# Mutating a minibinder against an RNA polymerase sigma-70 domain-containing protein

The target is an RNA polymerase sigma-70 domain-containing protein from Gracilibacteria bacterium.

Target sequence: MIEDNNTLRPDQFAEKNTLRKNLDMILNMLDDREAKIVKMRYGIDGPRYTLEQVGEEFNVTRERVRQIEQKVIQKLKEHAGLQKILGIEDDIAKMEQNQIKGKK

Starting binder sequence: PSEEERERRQFRFMLELLREFLREAERAGVTEEELEQIRNIFEFLAVIAFGGSPLLRRFQRIVRRSFERLRRRIRRRERRQ

Structure prediction before any mutation:
Amino acid sequence: MIEDNNTLRPDQFAEKNTLRKNLDMILNMLDDREAKIVKMRYGIDGPRYTLEQVGEEFNVTRERVRQIEQKVIQKLKEHAGLQKILGIEDDIAKMEQNQIKGKK
Amino acid sequence: PSEEERERRQFRFMLELLREFLREAERAGVTEEELEQIRNIFEFLAVIAFGGSPLLRRFQRIVRRSFERLRRRIRRRERRQ
Repeated sequence: MIEDNNTLRPDQFAEKNTLRKNLDMILNMLDDREAKIVKMRYGIDGPRYTLEQVGEEFNVTRERVRQIEQKVIQKLKEHAGLQKILGIEDDIAKMEQNQIKGKK
Repeated sequence: PSEEERERRQFRFMLELLREFLREAERAGVTEEELEQIRNIFEFLAVIAFGGSPLLRRFQRIVRRSFERLRRRIRRRERRQ
């Protein structure tokens, strides 16, 4: 039994994983209900749940869960910090530079 | 840059992120359960990045195939022990 400690570090990988750290930061931008809905819907830190199952947990309809999920996704897509994580150029900084230049 | 060019850069960035994490996961010796969590995160990020674009389904297929390939390698390794 040689080097098993170096090869089998599942808790270290989960903790040191840069993608996981960025995900946790992103989820902290959401309120507690929004973050929990996302985790349940996508199986983050637990099993995946259907829209109906999530609705039962929060005592809302499956359509309300779908609407909340879509609003969360749209909000995250427009967030500048998340755009950086996903490799999108910073359009807001470009627009501000162009506006300053054009106003001169 | 054009929207098509931005989407192509974004697609490449997400592919590089996927490849990097799969290499790290294999080297770390993750379990199938841990691999499933990584896949779930990439599926969530893909929805954010590609939403209403045809690129969403293309990226999801790549994720599925890449994770299945790694899962088979993990199973082979365990049988050899």

All structures and binding changes described here are computed predictions, not measurements.

## Round 1: E24L + E34H + L45V

The starting design is the first parent, the running best against which mutations are judged. Its E24, on helix 1, grazes target F13. On helix 2, E34 has no steady partner and L45 rests against target L86.

The variant is predicted to bind more weakly and is discarded. L24 meets target F13 and H34 reaches target L8, R9 and P10, but the binder shifts and V45 faces target L19. Shortening residue 45 may cost more than the additions supply.

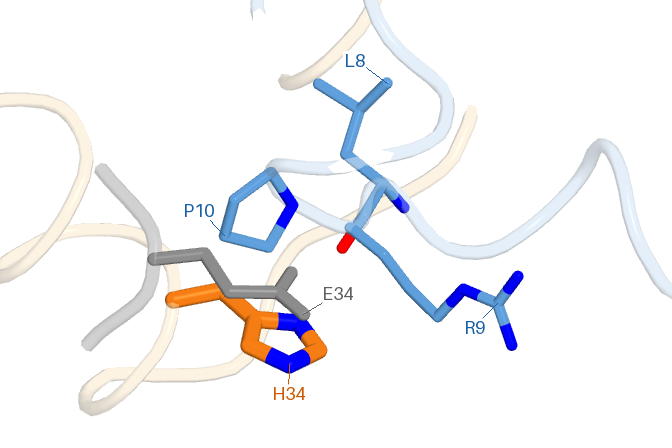
E34H is shown with the old side chain in gray, the new one in orange, and target L8, R9 and P10 in blue. Only one of the repeated predictions is pictured each time, with dashes for its possible hydrogen bonds; the text counts only contacts that most of the models share.

## Round 2: F13I + N40Y + L45F + A49N

Binder F13, on helix 1, lies against target L86 and G87. On helix 2, N40 hydrogen-bonds to target R48 and the backbone of Y42 and G43, L45 touches target L86, and A49 skims target K77 and L86.

Predicted binding is far weaker, so the parent stays. Y40 touches target G43 and R48 without hydrogen bonds, F45 spreads across the target's L19 helix, I13 moves to target D91, and N49 makes little contact. Losing the asparagine's hydrogen bonds is a plausible cause.

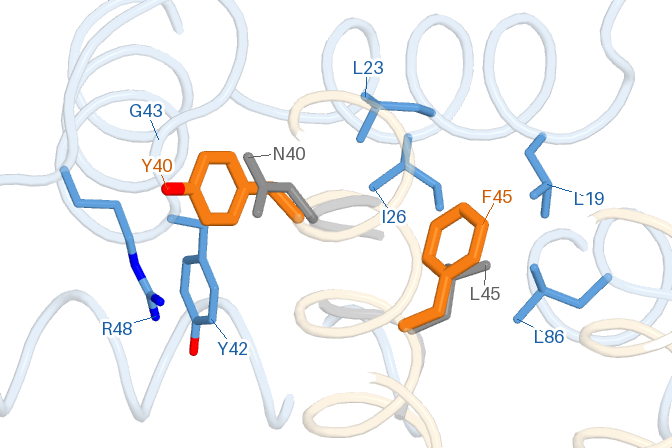
L45F + N40Y is shown with target L19, L23, I26, Y42, G43, R48 and L86.

## Round 3: Q10D + F13Y + F21M + A28G

Along binder helix 1, Q10 touches target I88, F13 meets target L86 and G87, F21 covers target L19, and A28 abuts target F13.

Predicted binding is about unchanged, and the parent is kept. The binder shifts, D10 and G28 disengage, Y13 only brushes target N22, and M21 lies along target E15, K16 and L19. Either the lost contacts matter little, or gains such as binder F44 reaching target L27 offset them.

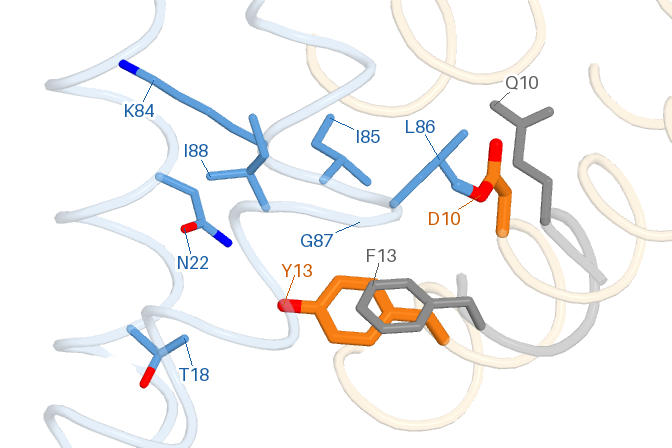
F13Y + Q10D appears with target T18, N22 and K84 through I88.

## Round 4: R9T + A28Q + F42N + E43I

Binder R9 on helix 1 and E43 on helix 2 form salt bridges with target E89 and R48, respectively. Binder A28 touches target F13, and F42 touches target L19.

This is a poorer predicted binder and is dropped. Q28 and N42 keep the old partners, while T9 meets target M95 and I43 meets target Y42. The binder shifts, taking its F13, M14 and L45 off target L86. Both the missing charge pairs and the reduced hydrophobic burial could contribute.

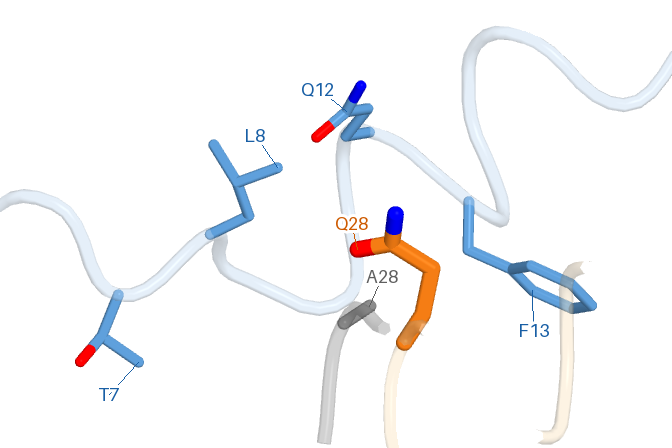
A28Q is drawn beside target T7, L8, Q12 and F13.

## Round 5: R9L + R27N + E34Q + F44I

Binder F44, on helix 2, occupies a hydrophobic pocket formed by target L23, V38, Y42, I44 and L76. Binder R9 pairs with target E89, R27 grazes target T7, and E34 is free.

The parent stands, as the variant is predicted to bind more weakly. The new isoleucine reaches only target V38 and Y42. L9 and N27 lack steady partners, and Q34 touches target P10. The smaller, branched side chain probably underfills the pocket, although the lost salt bridge may also count.

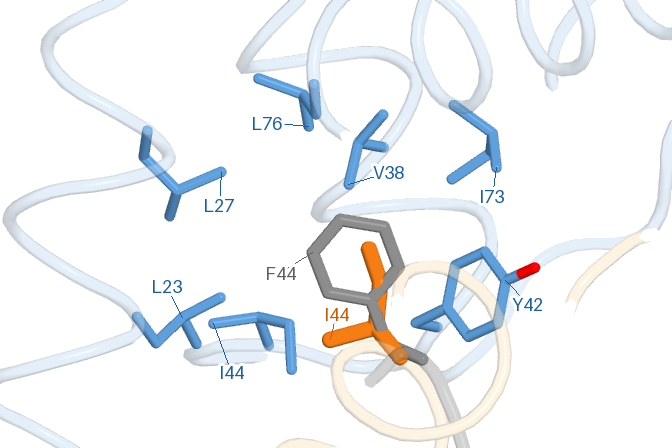
F44I is shown among target L23, L27, V38, Y42, I44, I73 and L76.

## Round 6: Q10L + F21M + N40V + E43R

Binder N40 and E43 both engage target R48, and N40 also bonds to the target backbone. Binder Q10 and F21 touch target I88 and L19, respectively.

The result is a far poorer predicted binder and is not kept. L10 stays on target I88, and M21 turns to target E15 and K16. V40 touches target I44 but cannot form side-chain hydrogen bonds, while R43 puts a positive charge beside target R48. Repulsion and the broken polar network are the likely causes.

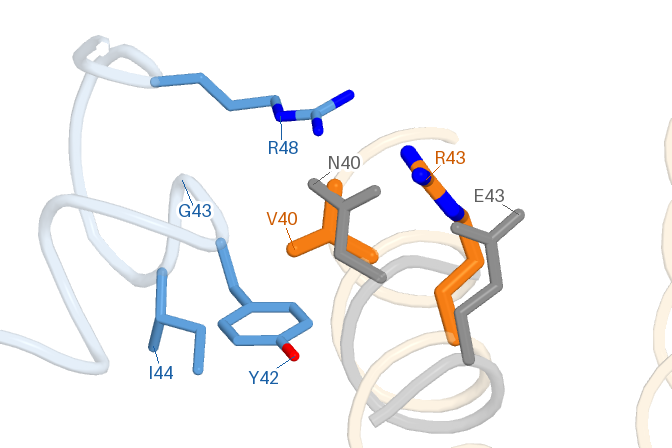
N40V + E43R appears with target Y42, G43, I44 and R48.

## Round 7: E34W + Q37W + N40W + I48F

On binder helix 2, E34 is free, Q37 hydrogen-bonds to the backbone of target G43 and D45, and N40 bonds alongside it. Binder I48 nestles among target L76, K77, L82 and L86.

The variant is predicted to bind far more weakly and is set aside. It cannot be placed reliably on the target, so its contacts are unknown. So much aromatic bulk may keep the helix from seating.

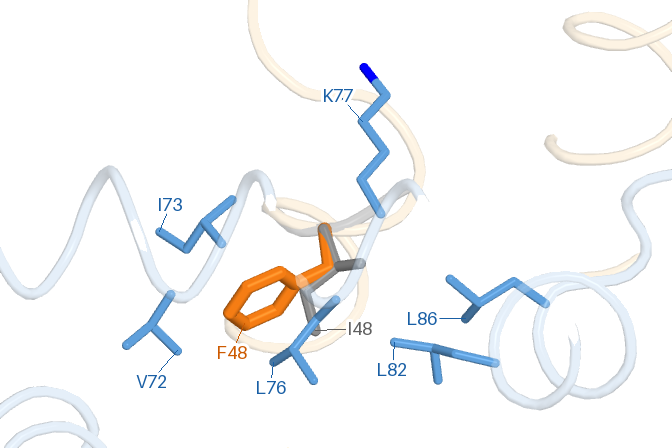
I48F is laid onto the parent's pose, with target V72, I73, L76, K77, L82 and L86.

## Round 8: E26R + G29L + A49L + G51V

Binder E26 on helix 1 and G29 in the following loop have no steady target partners. A49 on helix 2 and G51 in the next loop both graze target K77, and A49 also skims target L86.

This variant is predicted to bind more tightly and becomes the parent, with all four mutations. L49 rests on target L86, V51 covers target I73 and K77, and both hydrogen-bond to K77 through their backbones. R26 and L29 remain unengaged, so added hydrophobic contact at the end of helix 2 is the likeliest explanation, though no mutation is tested alone.

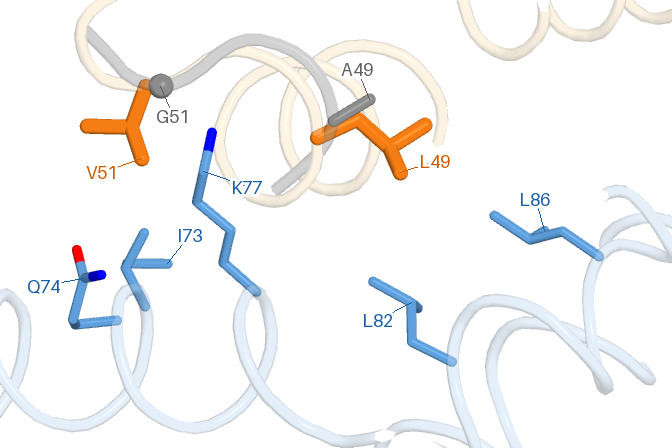
A49L + G51V is drawn with target I73, Q74, K77, L82 and L86.

## Round 9: R6Q + F13A + E24F

On the new parent's helix 1, R6 grazes target E89 and F13 touches target L86 and I88. Binder E24 meets target F13 and E15, bonding to the E15 backbone despite their like charges.

Predicted binding hardly moves, and the parent is retained. Q6 brushes target Q83, A13 touches target I88 and I92, and F24 lies against target L8, Q12 and F13. The ring at binder position 13 seems dispensable here, unless F24 compensates.

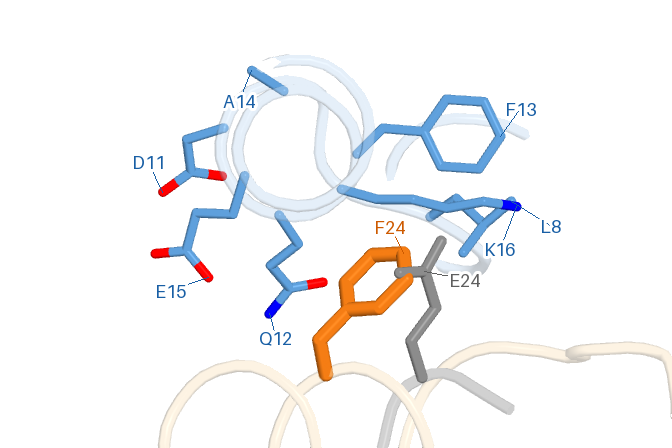
E24F appears beside target L8 and D11 through K16.

## Round 10: E7D + E20V + E24Q + F44M

On binder helix 1, E7 grazes target K77, E20 and E24 sit by target E15, and E24 also touches target F13. Binder F44 fills its pocket, now lined by target L23, L27, V38, Y42, I44 and I73.

A far poorer predicted binder results and is rejected. No reliable binding arrangement emerges, leaving no contacts to interpret. Flexible methionine may be a poor substitute for the broad, rigid ring.

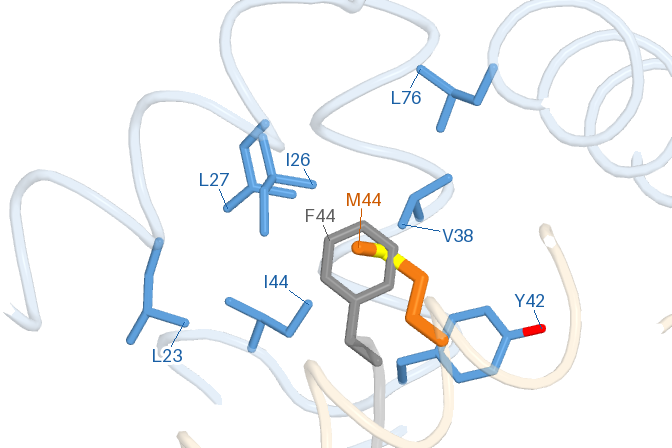
F44M is shown with target L23, I26, L27, V38, Y42, I44 and L76.

## Round 11: P1Y + F21Y + E24Q + I48V

The binder's terminal P1 is free, F21 grazes target E15, E24 meets target F13 and E15, and I48 touches target L76 and L82.

The variant is predicted to bind about as tightly as the parent, which stays. Y1 skims target E96, Y21 and Q24 touch target F13, and V48 keeps the isoleucine's partners. Position 48 apparently accepts a smaller aliphatic residue. Tolerance of E24Q here also strengthens the suspicion against F44M in round 10.

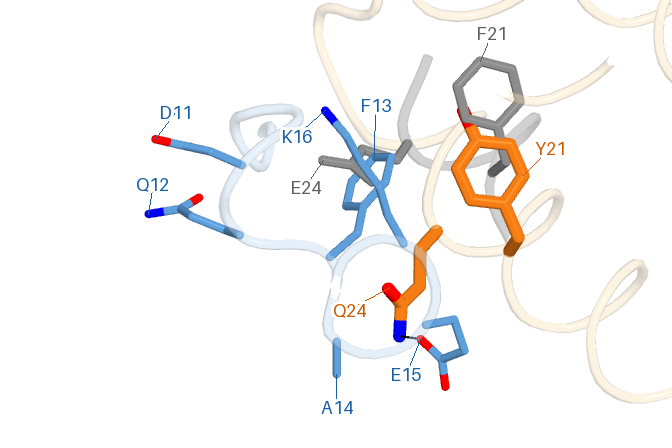
E24Q + F21Y is drawn with target D11 through K16.

## Round 12: F21Y + Q37V + I41Q + F42S

On binder helix 2, Q37 bonds to the backbone of target G43, D45 and G46, I41 covers target L19 and L23, and F42 shares L19. Binder F21 grazes target E15.

Predicted binding weakens, and the mutations are dropped. V37 touches target D45 and G46 without hydrogen bonds, S42 nearly leaves target L19, and Y21 meets target T18 and L19. Q41 keeps the old partners and bonds to the target I44 backbone. That bond probably cannot repay the loss of Q37 and the polar groups placed against leucines.

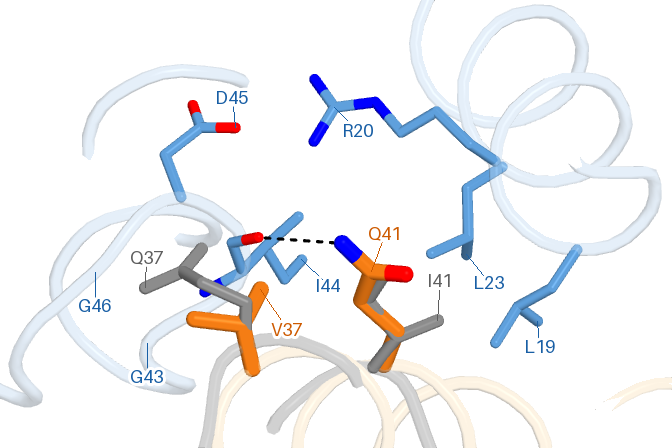
I41Q + Q37V appears with target L19, R20, L23 and G43 through G46.

## Round 13: Q10N + F21M + R80A

Binder Q10 hydrogen-bonds to target Q83 and touches target I88. F21 only skims target E15, and R80, on helix 3, has no steady partner.

This is a better predicted binder, and all three mutations pass into the new parent. N10 keeps target I88, A80 is free, and M21 settles among target F13, N17 and L19. Binder A28 and I38 also reach target F13, while E20 leaves the like-charged target E15. Closer packing around target F13 may explain the gain. F21M has different partners in rounds 3 and 6, so any benefit probably depends on context.

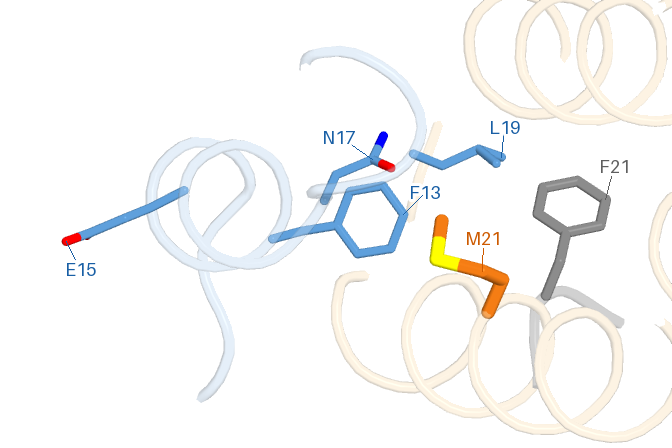
F21M is shown with target F13, E15, N17 and L19.

## Round 14: N10L + I41P + A80L

Binder I41, within helix 2, lies against target L19 and L23. Binder N10 touches target I88, and A80 is free.

The variant is predicted to bind far more weakly, leaving the parent in place. L10 keeps target I88 and L80 stays free, but P41 retains only target L23. The binder shifts, and M21 loses target F13 and N17. Proline lacks a backbone amide hydrogen and probably distorts this central helix.

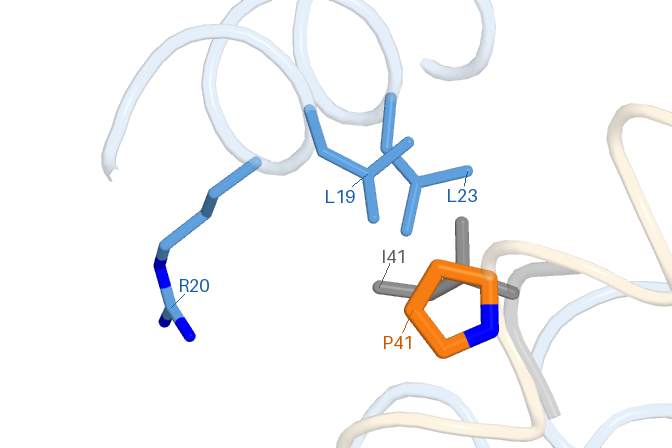
I41P is drawn beside target L19, R20 and L23.

## Round 15: F13L + M21L + R27A + F44S

Binder F13 touches target G87 and I88, M21 meets target F13, N17 and L19, and R27 grazes target L8. Binder F44 fills the hydrophobic pocket.

Binding is predicted to be much weaker, and the variant is discarded. Its position on the target is too uncertain to assign contacts. Small, polar serine would leave the pocket largely empty, an explanation consistent with the earlier F44 replacements.

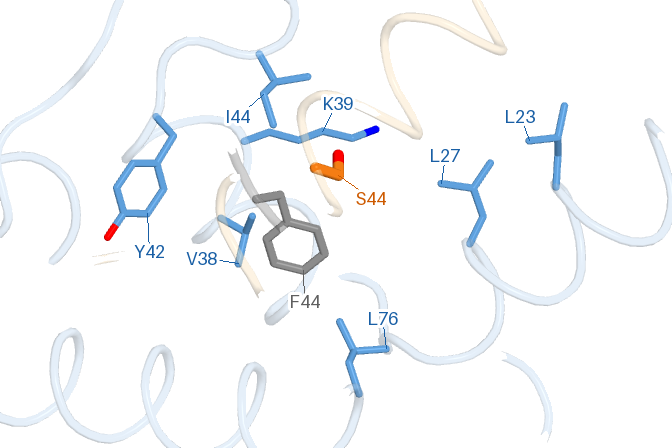
F44S appears among target L23, L27, V38, K39, Y42, I44 and L76.

## Round 16: R6L + R9I + A25R + Q81M

On binder helix 1, R6 brushes target Q83, R9 has no steady partner, and A25 sits against target F13. The binder's terminal Q81 is free.

The parent is kept over this poorer predicted binder. I9 gains target I92 and M95, L6 makes only glancing contacts, and M81 makes no steady ones. R25 merely grazes target K16, and binder M21 and E24 lose target F13. Arginine is probably too large for the close fit that alanine allows.

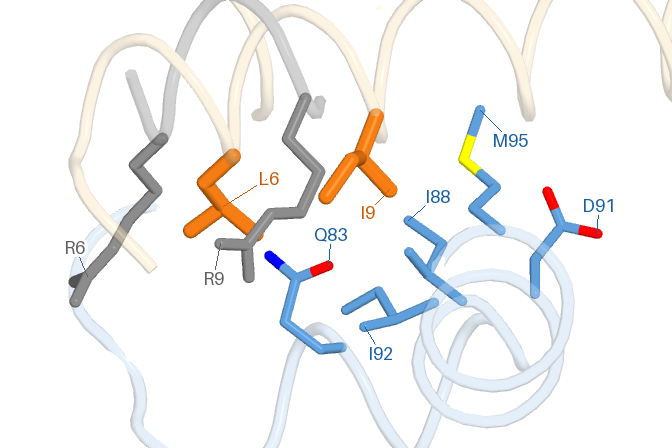
R9I + R6L is shown with target Q83, I88, D91, I92 and M95.

## Round 17: R6S + V30H + I38W + N40D

Binder V30, in a loop, and I38, on helix 2, both touch target F13. Binder N40 bonds to target R48 and the Y42 and G43 backbone, while R6 grazes target Q83.

The variant is predicted to bind far more weakly and goes no further. S6 and H30 are unengaged, W38 turns to target L19, and the shifted binder loses packing on target F13. D40 forms a salt bridge with target R48 but loses the backbone bonds, perhaps because aspartate lacks asparagine's donor group. Either disruption could be responsible.

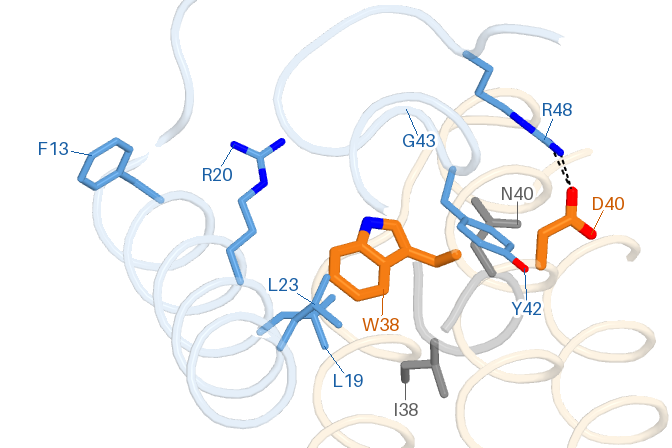
N40D + I38W is drawn with target F13, L19, R20, L23, Y42, G43 and R48.

## Round 18: R6K + F13Q + L29I + I48F

Binder I48 rests against target L76 and L82, and F13 against target G87 and I88. Binder R6 skims target Q83, and L29 is free.

This is a far poorer predicted binder, so the parent stays. K6, Q13 and I29 have no steady partners. F48 adds target I26 and K77, but binder L45 loses target L86 and Q37 loses target I44. Since the variant containing F13A is tolerated, the likelier cause is the larger ring displacing helix 2.

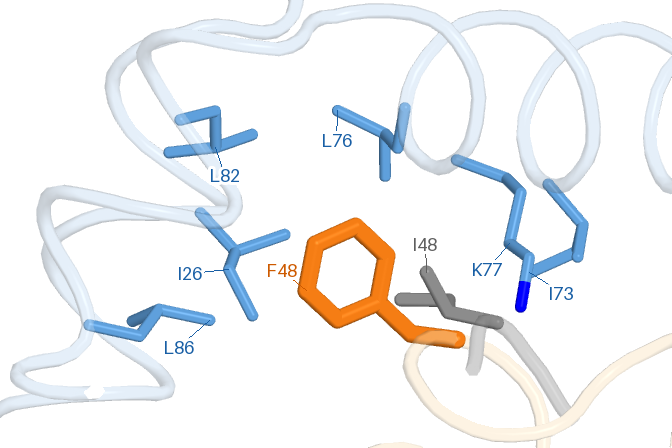
I48F appears with target I26, I73, L76, K77, L82 and L86.

## The combined design: Q10N + F21M + E26R + G29L + A49L + G51V + R80A

The best design is the round 13 variant, which also carries the round 8 mutations. It is predicted to bind far more tightly than the start, and its interface is modelled with confidence.

Final binder sequence: PSEEERERRNFRFMLELLREMLREARRALVTEEELEQIRNIFEFLAVILFVGSPLLRRFQRIVRRSFERLRRRIRRRERAQ

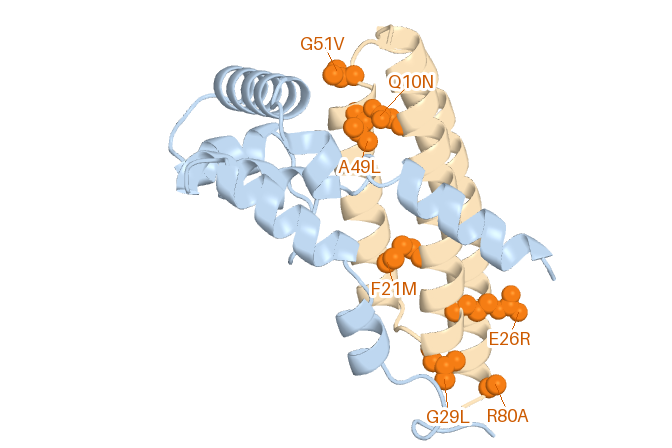
The final complex is shown with the target in pale blue, the binder in pale orange, and side chains that differ from the start as orange spheres.

Because mutations come in groups, preferences at single positions are inferences. The predictions favor an interface carried by binder helix 2, with phenylalanine at 44 in the pocket around target L23, V38 and Y42. They favor aliphatic residues beside it: I41, L45 and isoleucine or valine at 48, extended by L49 and V51 toward target I73, K77 and L86. Along the polar edge, they favor the amides of binder Q37 and N40 for bonding to the target backbone, and acidic E43 opposite target R48. Around target F13, they favor flexible M21, small A25 and hydrophobic V30 and I38 on the binder, whereas binder positions 6, 10, 13 and 24 appear more permissive.

The predictions disfavor binder variants with a smaller residue at 44, a ring at 48, proline at 41, positive charge at 43, added bulk at 25 or 38, or any of the tested replacements for N40.